# Side-chain replacements in a minibinder against a TetR-type protein

The target is an HTH tetR-type domain-containing protein from Lactobacillaceae, or possibly one domain of it: MTDMRRERTDIVIFDTFADLLKKKRFSEITMIEISRESFVHRNTIYKHFLDKYDLLGKFMDREISNHEDFLSEFENRPFKAVAGLFDSNLQPIIEKQQFDTEFTRLVEESGARVLYNKIKDPNLLWNLGNIYSVIMWNQLHGNKLDIIDDFEELDRIYQTKKFPKTDD

The starting design is an 88-residue minibinder: MVERIRELVAELERLANDDDVSEEEFVIAFFRILFNMIFYMASDDYDPDEAFELLRGLYEAYVTFLARQANNDDGDDDFFRDFFRRRR

The predicted pose of the binder on its target:
């Protein structure tokens, strides 16, 4: 009833917001512009979202929950999990927004908090150190593995804790 | 983009040396750096020397934070951590 109308309005606003994020930097987007492009009156948008930062946070919550597997993958296959973001419908947004500091800060903090809360195991710090070790090894060897395209090999190194020999 | 990563690393170093910092706060800052390093290494602006310096700062902060989490009973096992500190 009321929940169905609210859910429909949220979908329209989110879809409009996603389209704007593909075209221009988050810092340049306004609630007035979202109202205009979504054909949802500004007062109605503010009943759903406090501001564009609240909208972005809730938008990211929706995208993360659509990929519950991401959290499970990150523990065991962190490089696949990251590469999956670049091979998704989010790729155009990521590419457009990569230099918008307001966007990257909020999204990165939200993502990190979700991961921290899901992976409350005291071994989380060791997982981060192992990710770092793989990145550093790759860097010291000229970045021969592409972080996005070669995620399977990077994850294999992460899982096995064994760096490949340099006999190519 | 590299200037943003430098700022993040400097903040992480402060957090690693702050006795009142929570594990959550440190981990969030650490994740942000790793995520930004992935974008940087995939970008056209990638510079291996700058990337190496950023990763070194990240590693030193990580080791410092882990040393503060460790109990005193394993002090002899901390030789590896002291080795990395001497390289500063």
């Amino acid at each position: 009833m009321t929940d169905m109308r609210r859910e429909r309005t949220d979908i329209v606003i989110f879809d409009t917001f996603a389209d704007l994020l593909k075209k221009k930097r988050f810092s340049e987007i306004t609630m007035i512009e979202i109202s205009r492009e979504s054909f949802v009156h500004r007062n109605t948008i503010y009943k759903h979202f406090l501001d564009k930062y609240d909208l972005l946070g809730k938008f990211m919550d929706r995208e993360i929950s659509n990929h519950e597997d991401f959290l499970s993958e990150f523990e065991n296959r962190p490089f696949k999990a990251v590469a999956g973001l670049f091979d998704s419908n989010l790729q155009p947004i990521i590419e457009k927004q990569q230099f918008d500091t307001e966007f990257t800060r909020l999204v990165e903090e939200s993502g990190a908090r979700v991961l921290y809360n899901k992976i409350k195991d005291p071994n989380l710090l060791w997982n981060l150190g192992n990710i770092y070790s793989v990145i550093m090894w790759n860097q010291l060897h000229g970045n021969k593995l592409d972080i996005i395209d070669d995620f399977e090999e990077l994850d294999r190194i992460y899982q096995t804790k064994k760096f490949p020999k340099t006999d190519d | 983009m590299v200037e943003r990563i430098r700022e993040l690393v400097a903040e992480l170093e402060r957090l690693a040396n702050d006795d009142d910092v929570s594990e959550e706060e440190f981990v969030i800052a650490f994740f942000r750096i790793l995520f930004n390093m992935i974008f940087y290494m995939a970008s056209d602006d990638y510079d291996p020397d700058e990337a190496f310096e950023l990763l070194r700062g990240l590693y030193e902060a990580y080791v410092t934070f882990l040393a503060r989490q460790a109990n005193n009973d394993d002090g002899d096992d901390d030789f590896f951590r002291d080795f990395f500190r001497r390289r500063r």

The target site is mostly helical. It combines nonpolar residues such as Val82, Phe86, Leu125 and Leu128 with Tyr116, Tyr132 and the polar or charged Arg105, Glu108 and Gln139. All structures and binding effects described here, however plausible, are computed rather than measured. Each candidate is built from and compared with the working design, the best so far.

## Binder helix 2

The first candidate carries Phe30→Lys in helix 2. The original contacts are unknown, because the starting design cannot be placed reliably on the target. The candidate ranks lower and is dropped. Its placement is also uncertain, so contacts offer no explanation.

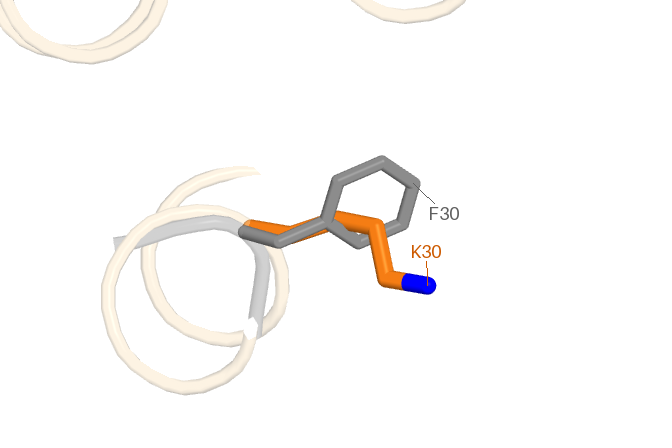
Phe30→Lys, with the old binder overlaid on the new pose, shows the old side chain in gray and the new in orange; target residues, blue in other close-ups, are too distant to draw. The close-ups each come from a single predicted structure, whose polar contacts are dashed; only those that persist from model to model count as bonds in the text.

Glu23→Leu exchanges an acidic helix 2 residue, its partners likewise unknown, for a nonpolar one. This replacement is predicted to be harmful. No dependable complex emerges to suggest why, and Glu23 stays.

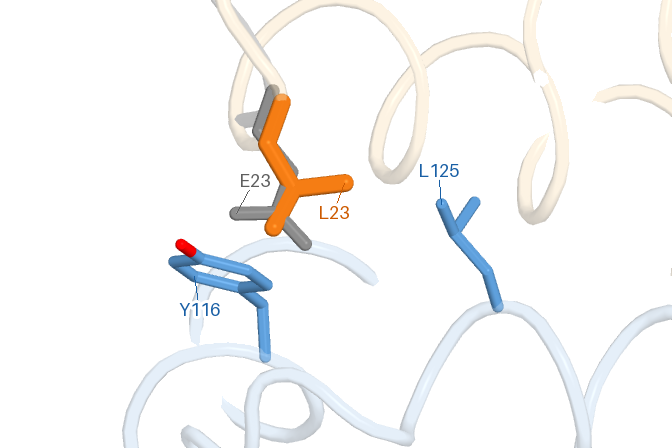
Glu23→Leu is shown with target Tyr116 and Leu125.

Glu24→Gly removes the neighboring side chain, also without assignable contacts. It ranks lower, leaving the starting design in place. The binding mode remains unresolved, though glycine may destabilize the helix.

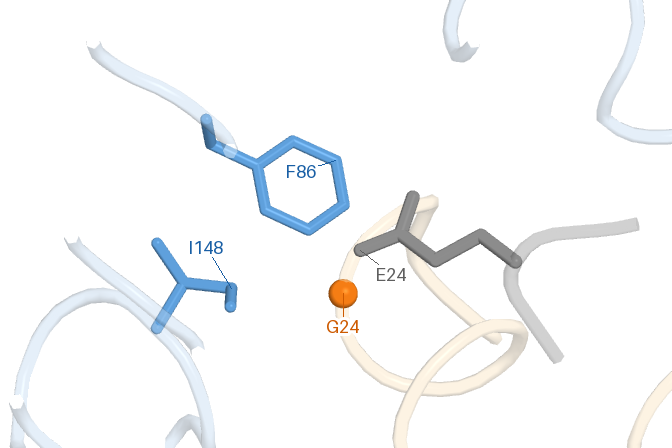
Glu24→Gly appears with target Phe86 and Ile148, the old binder overlaid on the new pose.

## Binder loops and helical faces

The next candidate combines Tyr46→Arg and Arg87→Phe in loops, Tyr59→Lys in helix 3 and Phe83→Arg in helix 4. None of the original residues has defined partners. The combination ranks far higher and becomes the working design. The binder now has a defined placement: Lys59 rests against target Tyr132, Arg46 grazes target Asp146, and Arg83 and Phe87 make no consistent target contact. Lysine's methylene chain may suit the tyrosine ring, but no single replacement can be credited.

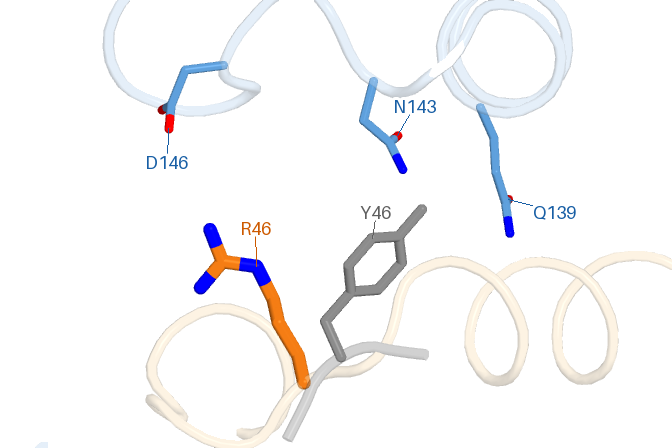
Tyr46→Arg is shown with target Gln139, Asn143 and Asp146.

Leu8→Met, Ile28→Val, Ala42→Gly and Phe80→Gln come together. In helix 1, Leu8 contacts target Glu108. In helix 2, Ile28 meets target Arg113 and Tyr116, while Ala42 skims target Phe86, Ile94 and Gln98. Phe80 in helix 4 has no regular target partner. The set is predicted to be very harmful and is discarded. The binder loses its defined placement, perhaps because valine and glycine reduce packing and helix stability, although the individual effects cannot be separated.

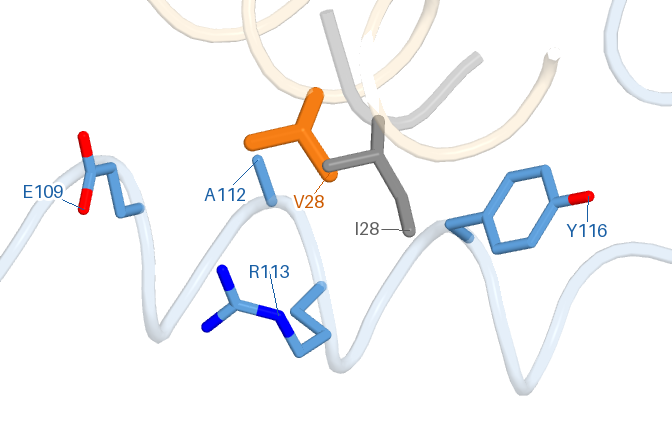
Ile28→Val is shown with target Glu109, Ala112, Arg113 and Tyr116.

Another candidate joins Val27→Pro, Phe31→Arg and Ile38→Lys in helix 2 with Phe52→Trp in helix 3. Val27 lies against target Tyr116, Leu124, Leu125 and Leu128, and Phe31 against a target patch including Ala112 and Leu115. Ile38 meets target Phe86, and Phe52 meets target Met136, Gln139 and Leu140. This candidate ranks far lower and is not retained. It cannot be positioned reliably. Proline within a helix and charges on a nonpolar face are plausible causes, neither tested alone here.

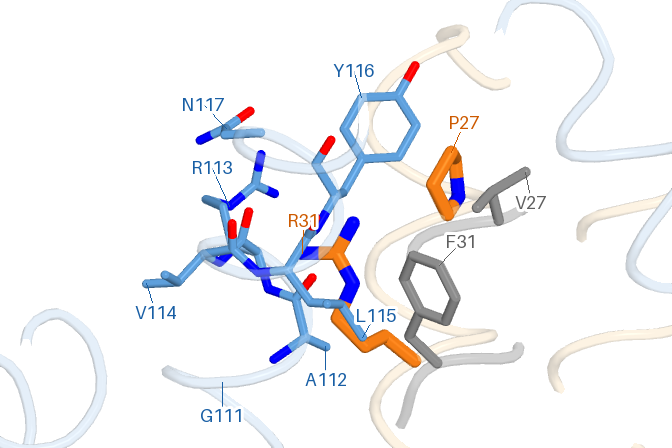
Phe31→Arg and Val27→Pro, overlaid on the earlier design's pose, appear with target residues including Ala112, Leu115 and Tyr116.

Phe52→His alone changes the ring that covers target Met136, Gln139 and Leu140. It is predicted to be harmless, ranking about the same, and the working design keeps Phe52. Histidine contacts only Gln139, to which it forms a hydrogen bond. Elsewhere, binder Ile28 gains contact with target Ala112 and binder Phe35 with target Glu108. These gains may offset the lost nonpolar packing.

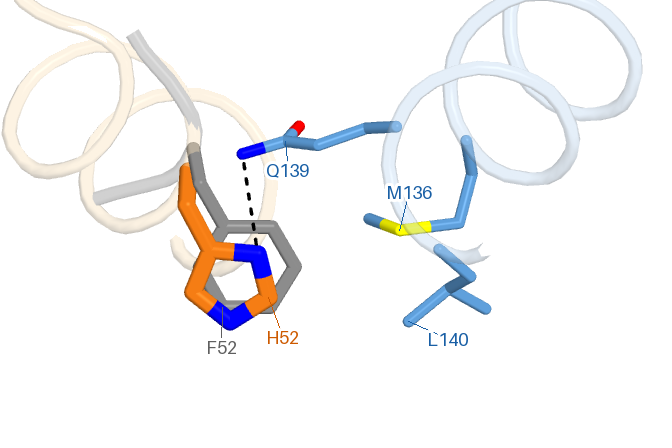
Phe52→His is shown with target Met136, Gln139 and Leu140.

## The middle and end of helix 2

Phe35→Leu replaces a ring lying against target Val107, Gly111, Ala112 and Leu115. The replacement is predicted to be very helpful and enters the working design. The binder shifts, with Leu35 meeting target Val82 and Glu108. Binder Glu23 gains hydrogen bonds to target Tyr116 and Asn123, and binder Ile28 reaches target Glu109. Binder Arg4 loses its salt bridge to target Glu108 but also leaves the like-charged target Arg105. The smaller leucine may let the whole helix seat more favorably.

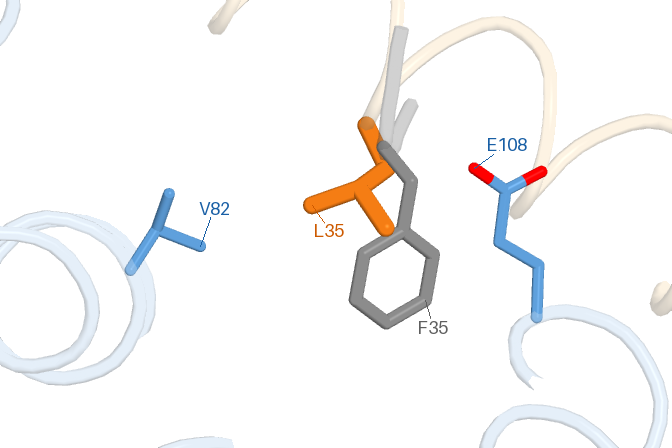
Phe35→Leu appears with target Val82 and Glu108, the old binder overlaid on the new pose.

Ala42→Val enlarges a residue that now touches target Ile148. The candidate ranks far lower, so alanine stays. Valine keeps that contact and adds target Phe86, while binder Tyr62 gains a hydrogen bond to the backbone of target Leu125. However, binder Glu23 loses its bond to target Tyr116, and binder Leu35 and Ile38 leave target Val82 and Ile147, respectively. The branched side chain may wedge helix 2 out of position.

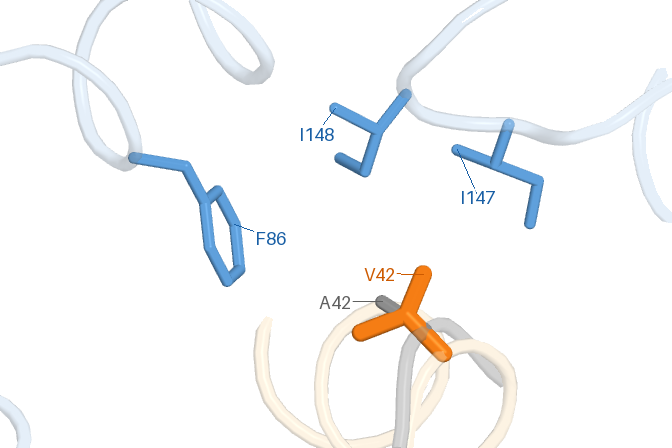
Ala42→Val is shown with target Phe86, Ile147 and Ile148.

Arg32→His alters a residue that lies along target Arg105 and Glu108 and forms a salt bridge with the latter. Predicted to be very harmful, it is rejected. No reliable complex remains. Histidine, shorter and mostly neutral, probably cannot maintain the charge pair.

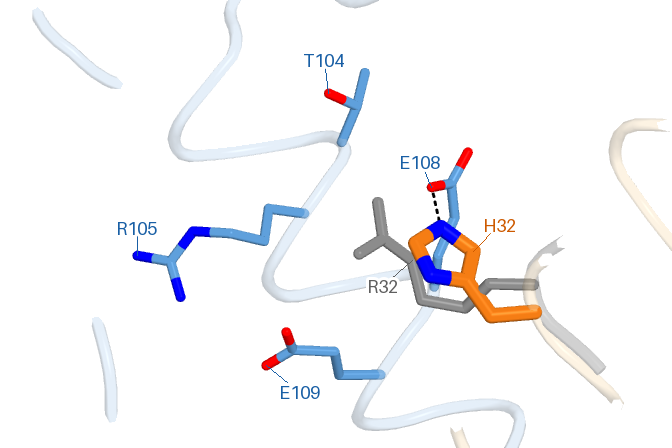
Arg32→His is shown with target Thr104, Arg105, Glu108 and Glu109.

Phe31→Met exchanges a ring set among target Phe74, Ala112, Leu115 and Leu128 for a flexible chain. It ranks far lower, and Phe31 is retained. Methionine trades target Phe74 for Leu124. Binder Tyr62 gains a hydrogen bond to the target Leu125 backbone, but binder Val27 leaves that leucine and binder Glu23 loses its bonds to target Tyr116 and Asn123. The rigid ring seems to position the helix in a way that hydrophobicity alone does not.

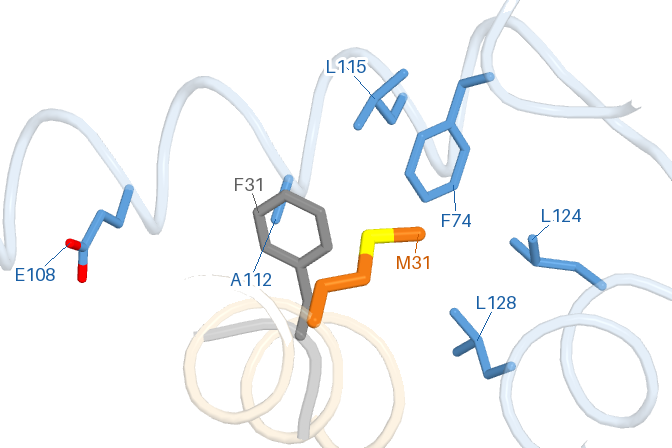
Phe31→Met appears with target residues including Phe74, Ala112, Leu115, Leu124 and Leu128.

## Helix 3 and the interface margins

Arg56→Thr shortens a helix 3 residue in only glancing contact with target Tyr132 and Met136. The change is predicted to be harmful and is not kept. Threonine skims the same residues, and binder Arg4 regains its salt bridge to target Glu108. These contacts do not explain the decline.

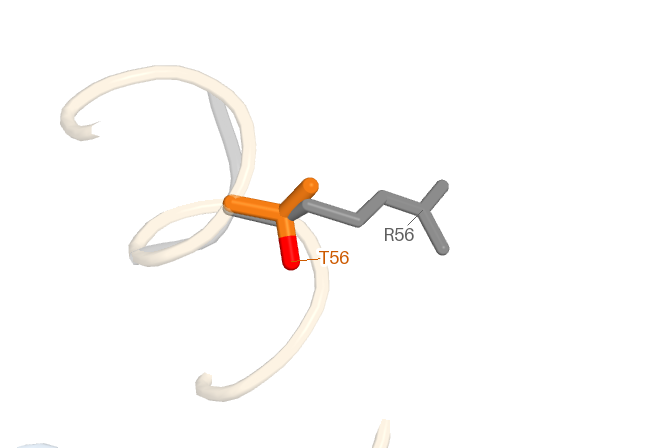
Arg56→Thr is shown with no target residue near enough to draw.

Leu58→Ile moves the branch point of a side chain resting on target Tyr132. This candidate ranks higher and becomes the working design. Isoleucine meets the same tyrosine, so the contacts leave the gain unexplained, although a subtle difference in fit is possible.

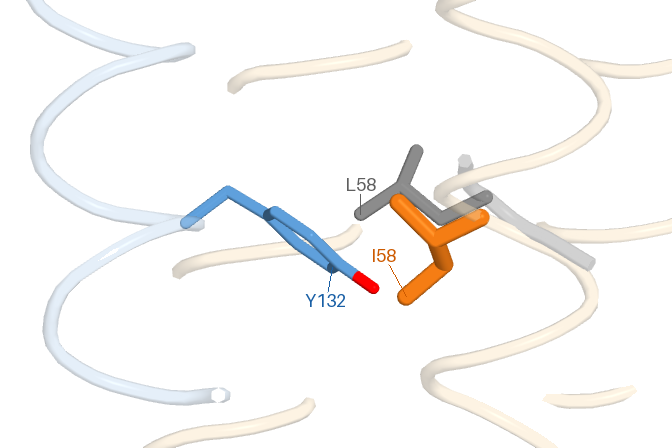
Leu58→Ile is shown with target Tyr132.

Leu55→Ala trims a residue that contacts target Tyr132, Ile135, Met136 and Gln139, and whose backbone hydrogen-bonds to Tyr132. It is predicted to be very harmful, so leucine remains. Alanine touches only Met136, and the binder shifts. Binder Glu23 loses its hydrogen bonds, while binder Arg4 returns to the vicinity of target Arg105. Leucine's bulk probably anchors helix 3 and helps orient the whole binder.

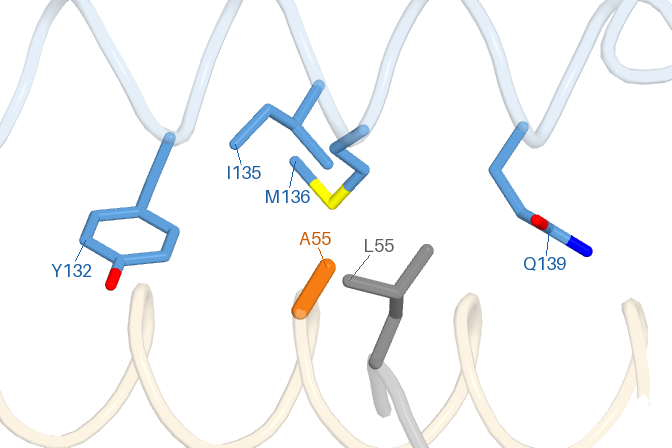
Leu55→Ala is shown with target Tyr132, Ile135, Met136 and Gln139.

Arg4→Asn in helix 1 and Asn36→Thr in helix 2 accompany Ala51→Ser and Tyr62→Asn in helix 3. Arg4 hydrogen-bonds to the target Gln98 backbone, and Asn36 to target Glu108. Ala51 grazes target Gln139, and Tyr62 covers target Leu125 and Gly129. The candidate ranks far lower and is discarded. Thr36 and Ser51 preserve their predecessors' contacts, but Asn4 only brushes target Arg105 and Glu108, and Asn62 scarcely reaches the tyrosine's former partners. Binder Ile28 and Phe31 gain contact with target Tyr116, while binder Glu23 loses its hydrogen bonds. The losses at binder positions 4 and 62 may contribute, though neither is isolated.

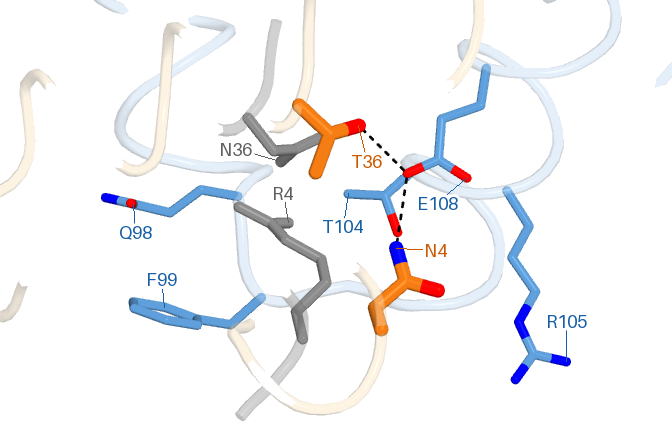
Arg4→Asn and Asn36→Thr appear with target Gln98, Phe99, Thr104, Arg105 and Glu108.

## The assembled interface

The best design ranks far higher than the start and has a confidently predicted interface. It carries Phe35→Leu, Tyr46→Arg, Leu58→Ile, Tyr59→Lys, Phe83→Arg and Arg87→Phe.

Its sequence is: MVERIRELVAELERLANDDDVSEEEFVIAFFRILLNMIFYMASDDRDPDEAFELLRGIKEAYVTFLARQANNDDGDDDFFRDRFRRFR

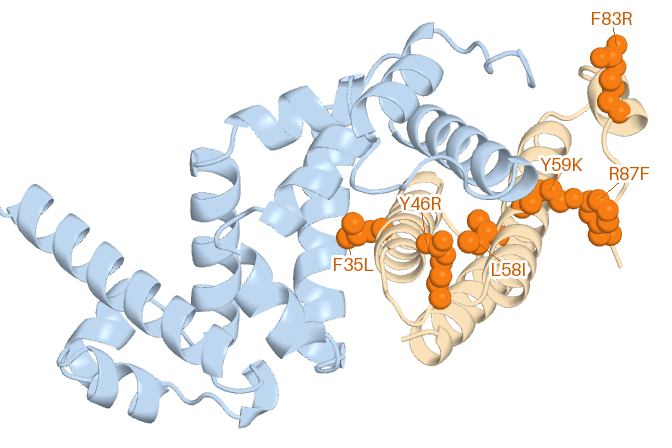
The whole final complex shows the target in pale blue and the binder in pale orange, with side chains that differ from the start as orange spheres.

Against this target, the predictions favor a closely fitted nonpolar face on binder helices 2 and 3. Helix 2 does best with an aromatic ring at position 31, leucine rather than phenylalanine at 35, and the small alanine at 42. Helix 3 favors leucine's bulk at 55 and isoleucine at 58, which join Lys59 around target Tyr132, while position 52 accepts phenylalanine or histidine. The preferred polar contacts pair binder Arg32 with target Glu108, and binder Glu23 with target Tyr116 and Asn123.

The predictions disfavor shortening binder Arg32, Leu55 or Arg56, adding a branch at 42, and placing leucine at 23, glycine at 24 or lysine at 30. Proline or further charges on the nonpolar face of helix 2 also look unfavorable, although that evidence comes only from combined replacements.